# Minibinder variants against a bacterial short-chain alcohol dehydrogenase-like protein

Target sequence: MVKDLFSVENKVVCISGSSRGLGKAIAQGFAERGAKVIISSWDREELENTRQEFNSCGLAVESVVLDVQNRADCQRFVSTALEQHGTLDVTICNAGTDIIKPAEQYAENEWDKILDINLRGYYFCAQFAAQHMLSVGCGSIIMTSSIAGSAGIPGLAPYAASKGGINQLVRTMAVEWAQRGVRVNAVAPGYIENIMADVRFDAEDPYQQRVVTFTPMGRRGTVDEFLGAYLFLASDASSYVTGEILYVDGGYHAA

Starting binder sequence (63 residues): SPKRKDTITDEEYKKFIRSHFKGGLGFDFDIEIDEDDPELRRIFLDFFDARYDRMARRLGIID

The two are predicted to dock like this:
């Protein structure tokens, strides 16, 4: 019998920022494949609606209200997985925020908010997850980065700084933990088709068409096209992959 | 067809930046943008026009 290297069946998976968008799609894809998923959000109502939606599809998931800015919340997120399932196999740090301004116009508290959520919060969730994973000698930590972490895009100064910081946290943690069985990687998405926003990509809009030329594949990725990267990094198929920033971007960073 | 718009309307600009951030670059999380900020508008339009011109020459779409 050939092993399914990509299986996430029965893996206990914590996902921050998973009550909508990409994080929700990742949570659903893992749960459909037999993972024991803990979803989370700072928004209590949105989180409960998502949990109920998954349950109505036959996907029983656990939920934790989590503001990643709060270190105690990050600790409780991990401890809930351990209390419910006795282990934690995969942690996906995906929560995020942004404020779009000219670089010279950010207030201190706007800078702090972006860094506290996108960078500091990722570090705490990874830190607490790793304390367990190192004690048992296995685990996978996956951080959502961005093409903006390696390419200059206007309006994104602190966001880009946070994603560049994520890339270096991934490399440092991977090097430190490799001999103790914990892998750390990032997925760096490019342009995504956001069907939840009331604004669809209009291929006949000349301004939107200009942005598409930045991506060699000539289109945005669908949300489902990012799921495979997280499944790969969560599974045994990536057992020799650590410290990697995996760009899922239609060729954007290579051009 | 026209080469470049020098007078993009407010509605066209707002449609563009929403598509860029909410429907494109960003995830479905809380993004704060002042869609009426004229400095942001100038920065975005200048960058995207210049980058498009460079890529379009590379692809043979314009000279």
């Amino acid at each position: 019998m050939v092993k399914d290297l990509f299986s996430v069946e029965n893996k206990v998976v914590c996902i921050s920022g998973s009550s909508r968008g990409l994080g929700k799609a990742i949570a659903q894809g893992f749960a459909e494949r037999g993972a024991k998923v803990i979803i989370s959000s700072w928004d209590r109502e949105e989180l409960e609606n998502t949990r109920q939606e998954f349950n109505s599809c036959g996907l029983a998931v656990e939920s934790v209200v989590l503001d990643v800015q709060n270190r105690a919340d990050c600790q409780r997120f991990v401890s809930t997985a351990l209390e419910q399932h006795g282990t934690l196999d995969v942690t996906i740090c995906n929560a995020g925020t942004d404020i779009i301004k000219p670089a010279e116009q950010y207030a201190e508290n706007e800078w702090d908010k972006i860094l506290d959520i996108n960078l500091r919060g990722y570090y705490f969730c990874a830190q607490f997850a790793a304390q367990h994973m190192l004690s048992v000698g296995c685990g996978s930590i996956i951080m959502t980065s961005s093409i903006a972490g390696s390419a200059g895009i206007p309006g994104l100064a602190p966001y880009a700084a946070s994603k560049g910081g994520i890339n270096q946290l991934v490399r440092t943690m991977a090097v430190e933990w490799a001999q103790r069985g914990v892998r750390v990687n990032a997925v760096a998405p490019g342009y995504i088709e956001n069907i939840m926003a009331d604004v669809r990509f209009d291929a006949e809009d000349p301004y939107q068409q200009r942005v598409v030329t930045f991506t060699p594949m000539g289109r945005r990725g669908t949300v489902d096209e990012f799921l495979g990267a997280y499944l790969f990094l969560a599974s045994d198929a990536s057992s020799y992959v650590t410290g990697e920033i995996l760009y899922v971007d239609g060729g954007y960073h290579a051009a | 067809s026209p080469k470049r718009k020098d007078t993009i309307t407010d509605e066209e600009y707002k449609k563009f930046i929403r598509s860029h951030f909410k429907g494109g670059l960003g995830f479905d999380f809380d993004i704060e943008i002042d869609e009426d900020d004229p400095e942001l508008r100038r920065i975005f339009l200048d960058f995207f026009d210049a980058r498009y011109d460079r890529m379009a020459r590379r692809l043979g779409i314009i000279d």

The site on this dehydrogenase-like protein had three main parts. The binder's first helix and the following loop lay along target Tyr207, Tyr191 and Ile192 and reached as far as Arg20. A short binder strand paired with the target backbone at Asp98 and Ile100. The binder's second helix covered a largely nonpolar surface that included target Pro102, Pro154 and Phe214.

Every structure and binding outcome described here was computed rather than measured. Each design was made from and compared with the current lead, initially the starting binder. Mutations always refer to binder residues.

## 1. Lys15 to Asn

In the Lys15 to Asn variant, the binder's predicted hold on the target was essentially unchanged. Lys15, in the first helix, had formed a salt bridge with target Asp202, whereas Asn only grazed target Arg200, Asp205 and Gln208. The bridge therefore seemed dispensable. The starting binder remained the lead.

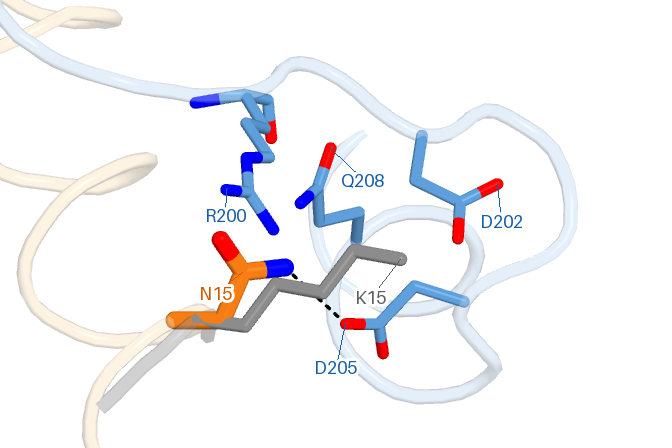
Lys15 to Asn near target Arg200, Asp202, Asp205 and Gln208, with the old side chain gray, the new one orange and target residues blue. Dashes in these pictures mark polar contacts in a single prediction; the text follows the consensus of the predictions, so the two can differ.

## 2. Phe47 to Trp

When Phe47 to Trp was introduced, predicted binding improved greatly. In the second helix, Phe had rested on target Pro154, while Trp also reached Ile153 and Phe214. The larger ring probably filled this hydrophobic patch more completely. Binder His20 also gained a hydrogen bond to target Tyr191, although binder Phe44 lost some packing. This design became the current lead.

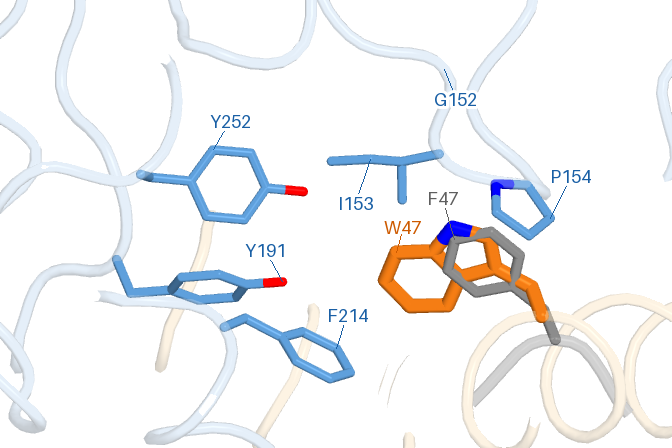
Phe47 to Trp among target Ile153, Pro154, Tyr191, Phe214 and Tyr252.

## 3. Gly26 to His and Asp28 to Met

With Gly26 to His and Asp28 to Met in place, the binder was predicted to bind worse. In the loop after the first helix, His26 met target Asp98 and Tyr159 but lost glycine's backbone hydrogen bond to Asn194. Met28 lay against target Gly96 and Thr97, giving up aspartate's hydrogen bonds to Arg20, Gly23 and Asn94. Losing these polar anchors may have outweighed the new packing. Neither mutation was tested alone, and neither was kept.

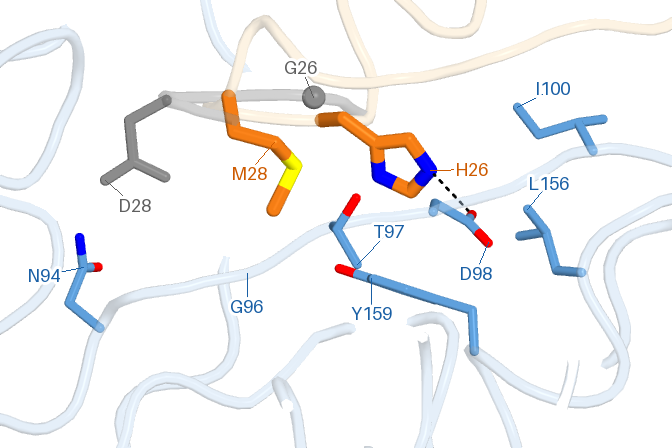
Gly26 to His and Asp28 to Met near target Asn94, Gly96, Thr97, Asp98 and Tyr159.

## 4. Arg4 to Val, Phe16 to Leu, Asp28 to Glu and Phe29 to Glu

The form carrying Arg4 to Val, Phe16 to Leu, Asp28 to Glu and Phe29 to Glu performed better than the current lead in the predictions. Glu28 left aspartate's contacts around target Arg20 to form a salt bridge with Lys163 and a hydrogen bond with Tyr159, which suggested that the longer acid suited this polar spot. Glu29 gave up aromatic packing but made backbone hydrogen bonds to target Arg20 and Gly96.

Near the binder's N-terminus, Val4 settled against target Tyr207 and Arg210, where Arg had made little contact. Leu16 kept target Tyr207 but lost Val211. No single mutation could be credited, and all four were carried forward.

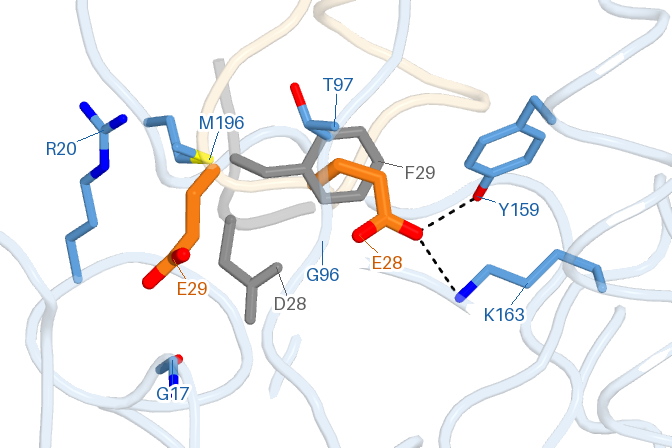
Asp28 to Glu and Phe29 to Glu near target Arg20, Gly96, Tyr159 and Lys163.

## 5. Lys22 to Glu and Glu32 to Lys

In the variant with Lys22 to Glu and Glu32 to Lys, the modelled hold on the target stayed about the same. Position 22, in the first helix, lost its contact with target Val199. On the strand, Lys32 replaced a salt bridge to target Lys113 with a pairing of like charges, yet kept its backbone hydrogen bonds to Asp98 and Ile100. Backbone pairing apparently mattered more than charge there. The lead did not change.

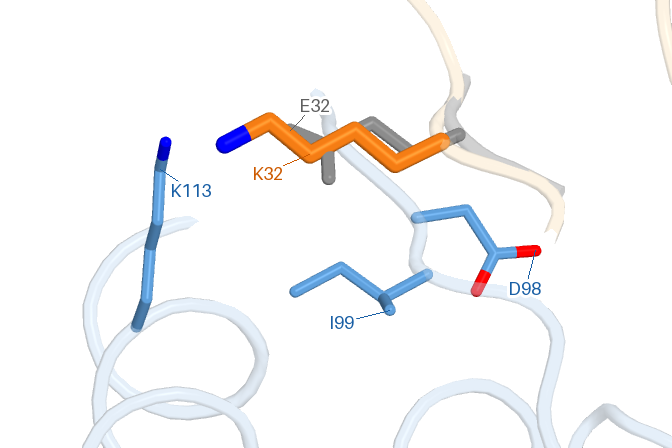
Glu32 to Lys beside target Asp98, Ile99 and Lys113.

## 6. Gly23 to Ser and Gly24 to Leu

Introducing Gly23 to Ser and Gly24 to Leu improved predicted binding. At the end of the first helix, Ser23 hydrogen-bonded to target Arg220 and the Ile192 backbone. Leu24 nestled against target Ile147, Ile153 and Tyr191, where glycine had offered only a backbone bond to Ile192. Binder Leu25 shifted from target Ile147 to Asp98, Ile100 and Tyr159. The added side chains probably filled the site more fully, though their contributions were not separated. This design became the current lead.

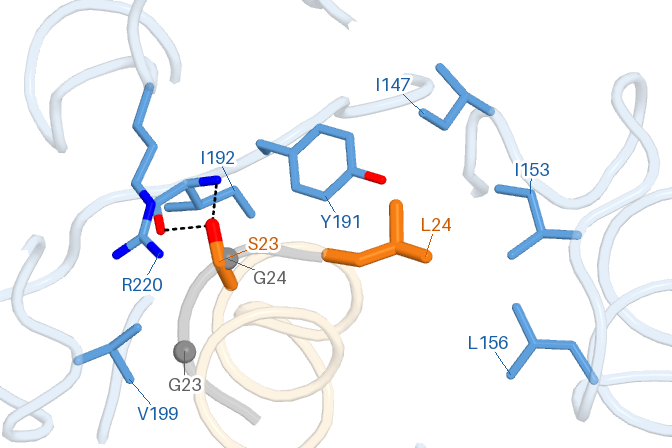
Gly23 to Ser and Gly24 to Leu among target Ile147, Ile153, Tyr191, Ile192 and Arg220.

## 7. Arg54 to Tyr

With Arg54 to Tyr in place, the binder was expected to bind about as well as before. Both side chains merely brushed target Ala255 from the second helix, so the position seemed to have little influence. The mutation was not kept.

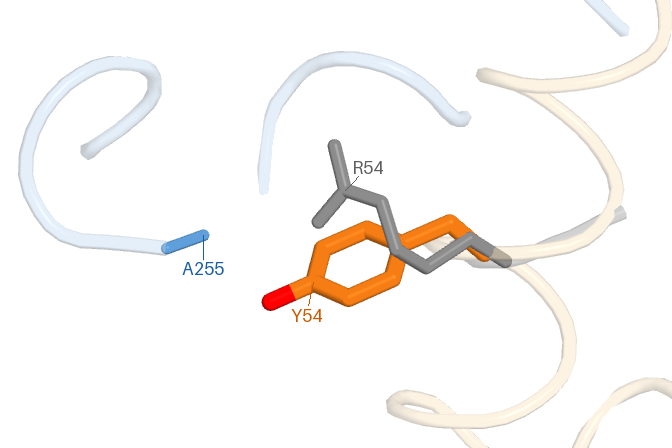
Arg54 to Tyr near target Ala255.

## 8. Pro2 to Glu, Ser23 to Asp, Phe27 to Asn and Arg51 to Glu

The form with Pro2 to Glu, Ser23 to Asp, Phe27 to Asn and Arg51 to Glu was predicted to perform worse than the current lead. Binder Phe27 had occupied a pocket lined by target Leu22, Thr144, Pro189, Ile192, Phe226 and Tyr230. The smaller, polar Asn reached only Leu22 and Thr144. Glu51 lost arginine's hydrogen bond to the target Phe214 backbone and its contact with Tyr252.

Asp23 gained a salt bridge with target Arg220, and Glu2 a backbone hydrogen bond to target Arg210. Underfilling the pocket was a plausible cause of the decline, but it was not isolated. All four mutations were dropped.

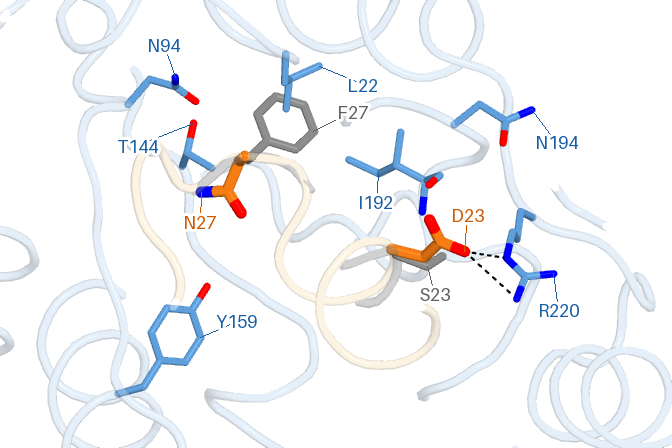
Ser23 to Asp and Phe27 to Asn near target Leu22, Thr144, Ile192 and Arg220.

## 9. Val4 to Asp and Leu16 to Phe

In the variant with Val4 to Asp and Leu16 to Phe, the computed hold on the target was weaker. Asp4 gained a salt bridge with target Arg210 and Phe16 regained target Val211, so the local contacts did not explain the result. Indirect losses may have contributed, including the bond from binder Glu12 to target Tyr207 and the bridge from binder Lys15 to target Asp205. The lead stood.

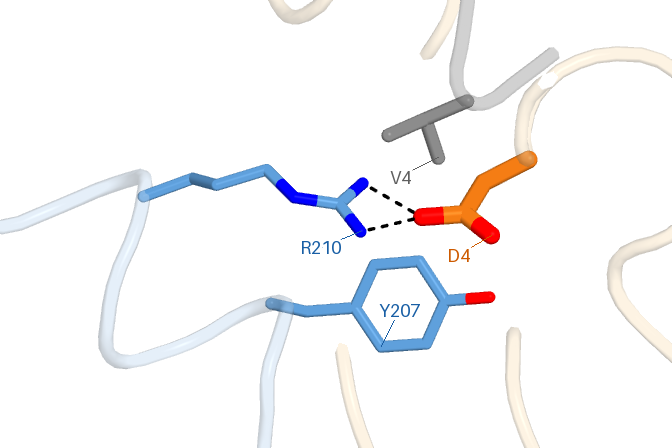
Val4 to Asp beside target Tyr207 and Arg210.

## 10. Asp34 to Glu and Arg58 to Met

When Asp34 to Glu and Arg58 to Met were introduced, predicted binding stayed about the same. Just past the strand, Glu34 preserved the backbone bond to target Ile100 and added contact with Lys101. In the second helix, Met58 leaned on target Ala255, which Arg had hardly reached. These additions were perhaps too peripheral to matter and were not carried forward.

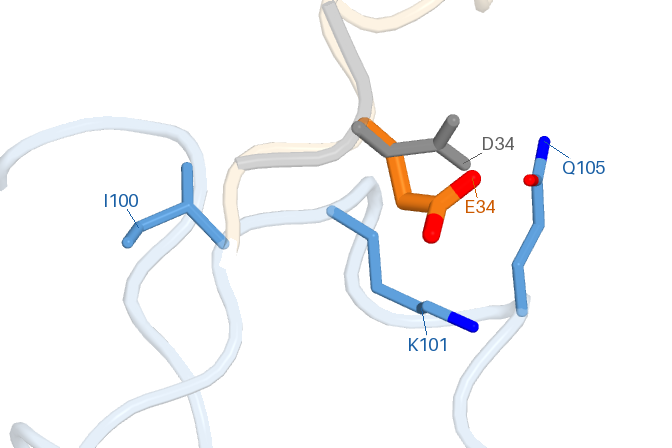
Asp34 to Glu near target Ile100, Lys101 and Gln105.

## 11. Leu40 to Tyr

With Leu40 to Tyr in place, modelled binding resembled that of the current lead. Tyr kept this second-helix position against target Ile100 and Pro102, extended to Pro154 and Gly155, and hydrogen-bonded to the Pro154 backbone. Binder Asp34 meanwhile lost its backbone bond to target Ile100, so gains and losses may have cancelled. Leu40 was retained.

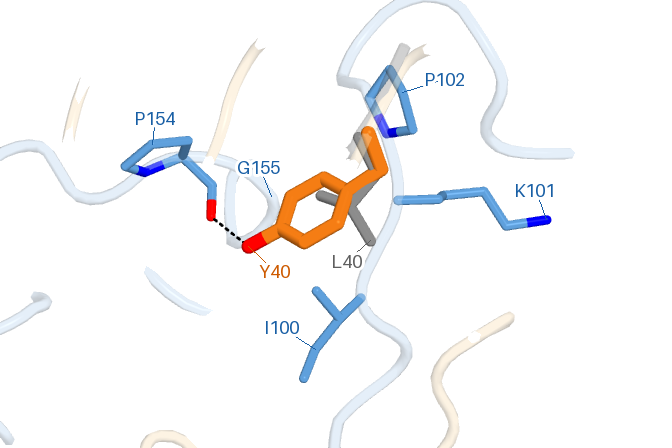
Leu40 to Tyr among target Ile100, Pro102, Pro154 and Gly155.

## 12. Leu24 to His

The Leu24 to His form performed worse than the current lead in the predictions. His touched the same target residues as Leu: Ile147, Ile153 and Tyr191. Its polar, rigid ring probably suited these nonpolar neighbours less well. Nearby, binder Ser23 lost its side-chain bond to target Ile192, and binder Leu25 lost contact with target Ile100. Leu24 stayed.

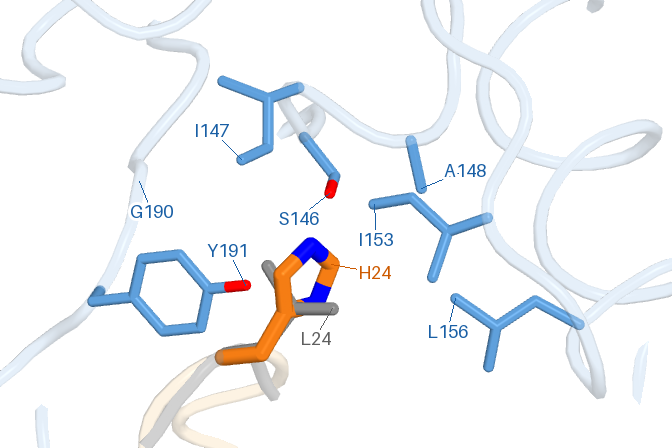
Leu24 to His among target Ile147, Ile153, Leu156 and Tyr191.

## 13. Leu24 to Lys and Tyr52 to Asn

In the variant with Leu24 to Lys and Tyr52 to Asn, the predicted hold on the target was far weaker. Lys24 lost target Ile147 and sat among Ile153, Leu156 and Tyr191 with no salt bridge. Placing an unpaired charge there was probably costly, in keeping with the His result. In the second helix, Asn52 traded target Thr213 for Phe214 and may have shared responsibility. Both mutations were discarded.

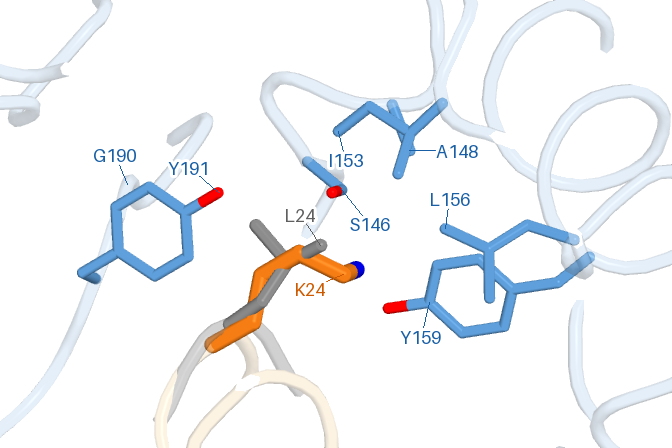
Leu24 to Lys among target Ile153, Leu156, Tyr159 and Tyr191.

## 14. Glu29 to Gln, Asp30 to Pro, Phe48 to Gly and Ile61 to Val

Introducing Glu29 to Gln, Asp30 to Pro, Phe48 to Gly and Ile61 to Val weakened predicted binding. Gln29 lay against target Trp42 without the former backbone bonds to Arg20 and Gly96. Pro30, which has neither a charge nor a backbone NH, lost the salt bridge to target Arg20 and the strand pairing with Asp98.

Gly48 gave up the second helix's aromatic packing against target Arg210, Val211 and Phe214, while position 61 made little contact in either form. Several of these losses could have accounted for the outcome. The lead was unchanged.

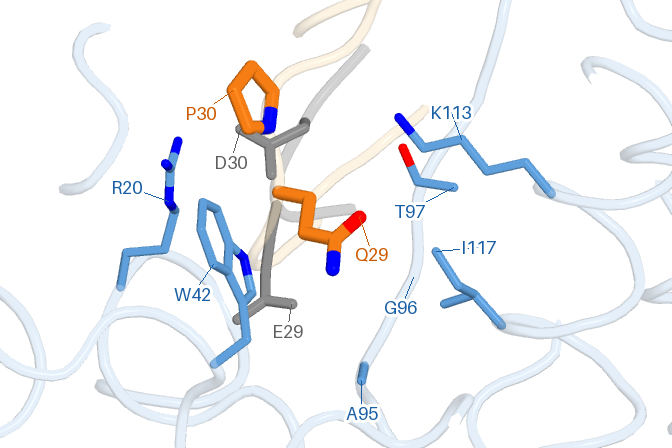
Glu29 to Gln and Asp30 to Pro near target Arg20, Trp42, Gly96 and Thr97.

## 15. Asp37 to Gln

With Asp37 to Gln in place, the binder was predicted to bind about equally well. In the loop before the second helix, Gln stayed against target Pro102 and added a hydrogen bond to Gln105. Such a bond may gain little when water can satisfy the same groups. The mutation was not adopted.

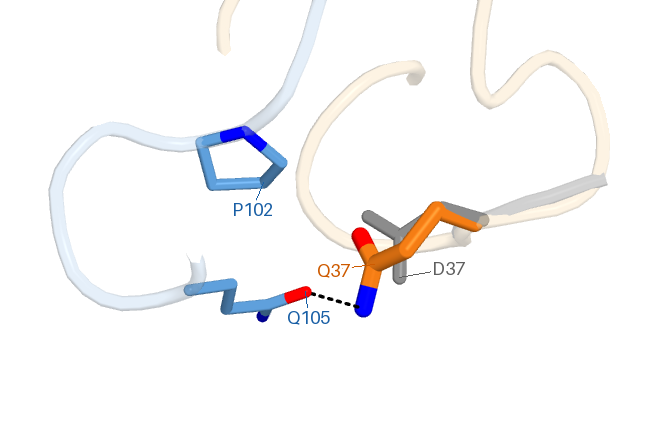
Asp37 to Gln beside target Pro102 and Gln105.

## 16. Asp30 to Asn and Tyr52 to Leu

The form with Asp30 to Asn and Tyr52 to Leu was computed to perform worse than the current lead. Asn30 preserved the strand's backbone bonds but, like Pro, lost the salt bridge to target Arg20. Leu52, like Asn at that position, exchanged target Thr213 for Phe214, and binder Met55 lost target Pro216 and Ala255. Either mutation could have been responsible, and neither was kept.

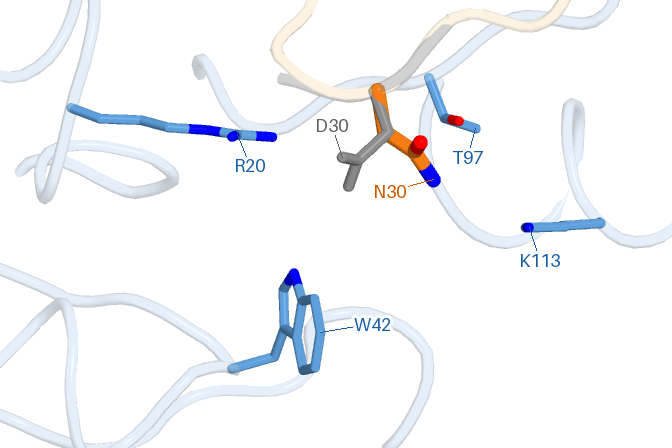
Asp30 to Asn near target Arg20, Trp42, Thr97 and Lys113.

## The best design and what the target favored

Design 6 was the best overall, ranking far above the starting binder with a confidently predicted interface. It combined Arg4 to Val, Phe16 to Leu, Gly23 to Ser, Gly24 to Leu, Asp28 to Glu, Phe29 to Glu and Phe47 to Trp.

Final binder sequence: SPKVKDTITDEEYKKLIRSHFKSLLGFEEDIEIDEDDPELRRIFLDWFDARYDRMARRLGIID

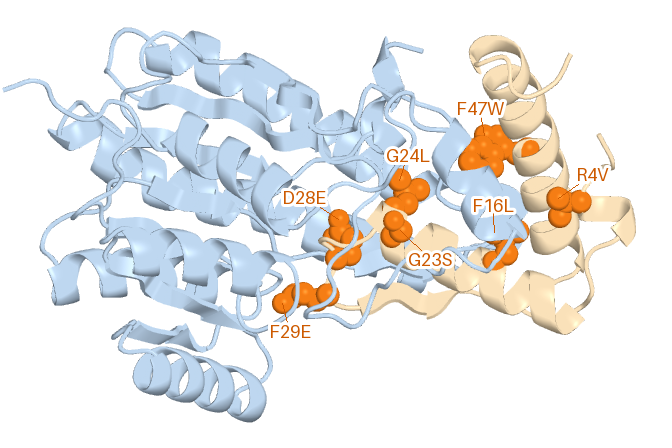
The final complex, with the target pale blue, the binder pale orange and side chains that differ from the start shown as orange spheres.

The predictions favored well-fitted hydrophobic side chains around target Ile153. Single mutations supported Trp at binder position 47, reaching target Pro154 and Phe214, and Leu at binder position 24, against target Ile147 and Tyr191. Combined mutations suggested, less firmly, keeping aromatic residues at binder positions 27, 48 and 52, along with the Val4 and Leu16 pair.

The favored polar contacts joined binder Ser23 to target Ile192 and Arg220, binder Glu28 to target Tyr159 and Lys163, and binder Asp30 to target Arg20, although none was tested alone. Changes at binder positions 15, 22, 32, 34, 37, 40, 54 and 58 made little predicted difference, even when they added contacts. The predictions argued against polar or charged side chains at binder position 24 and, more tentatively, against shrinking the aromatic anchors, removing the acids at 28 and 30, or interrupting the strand pairing with proline.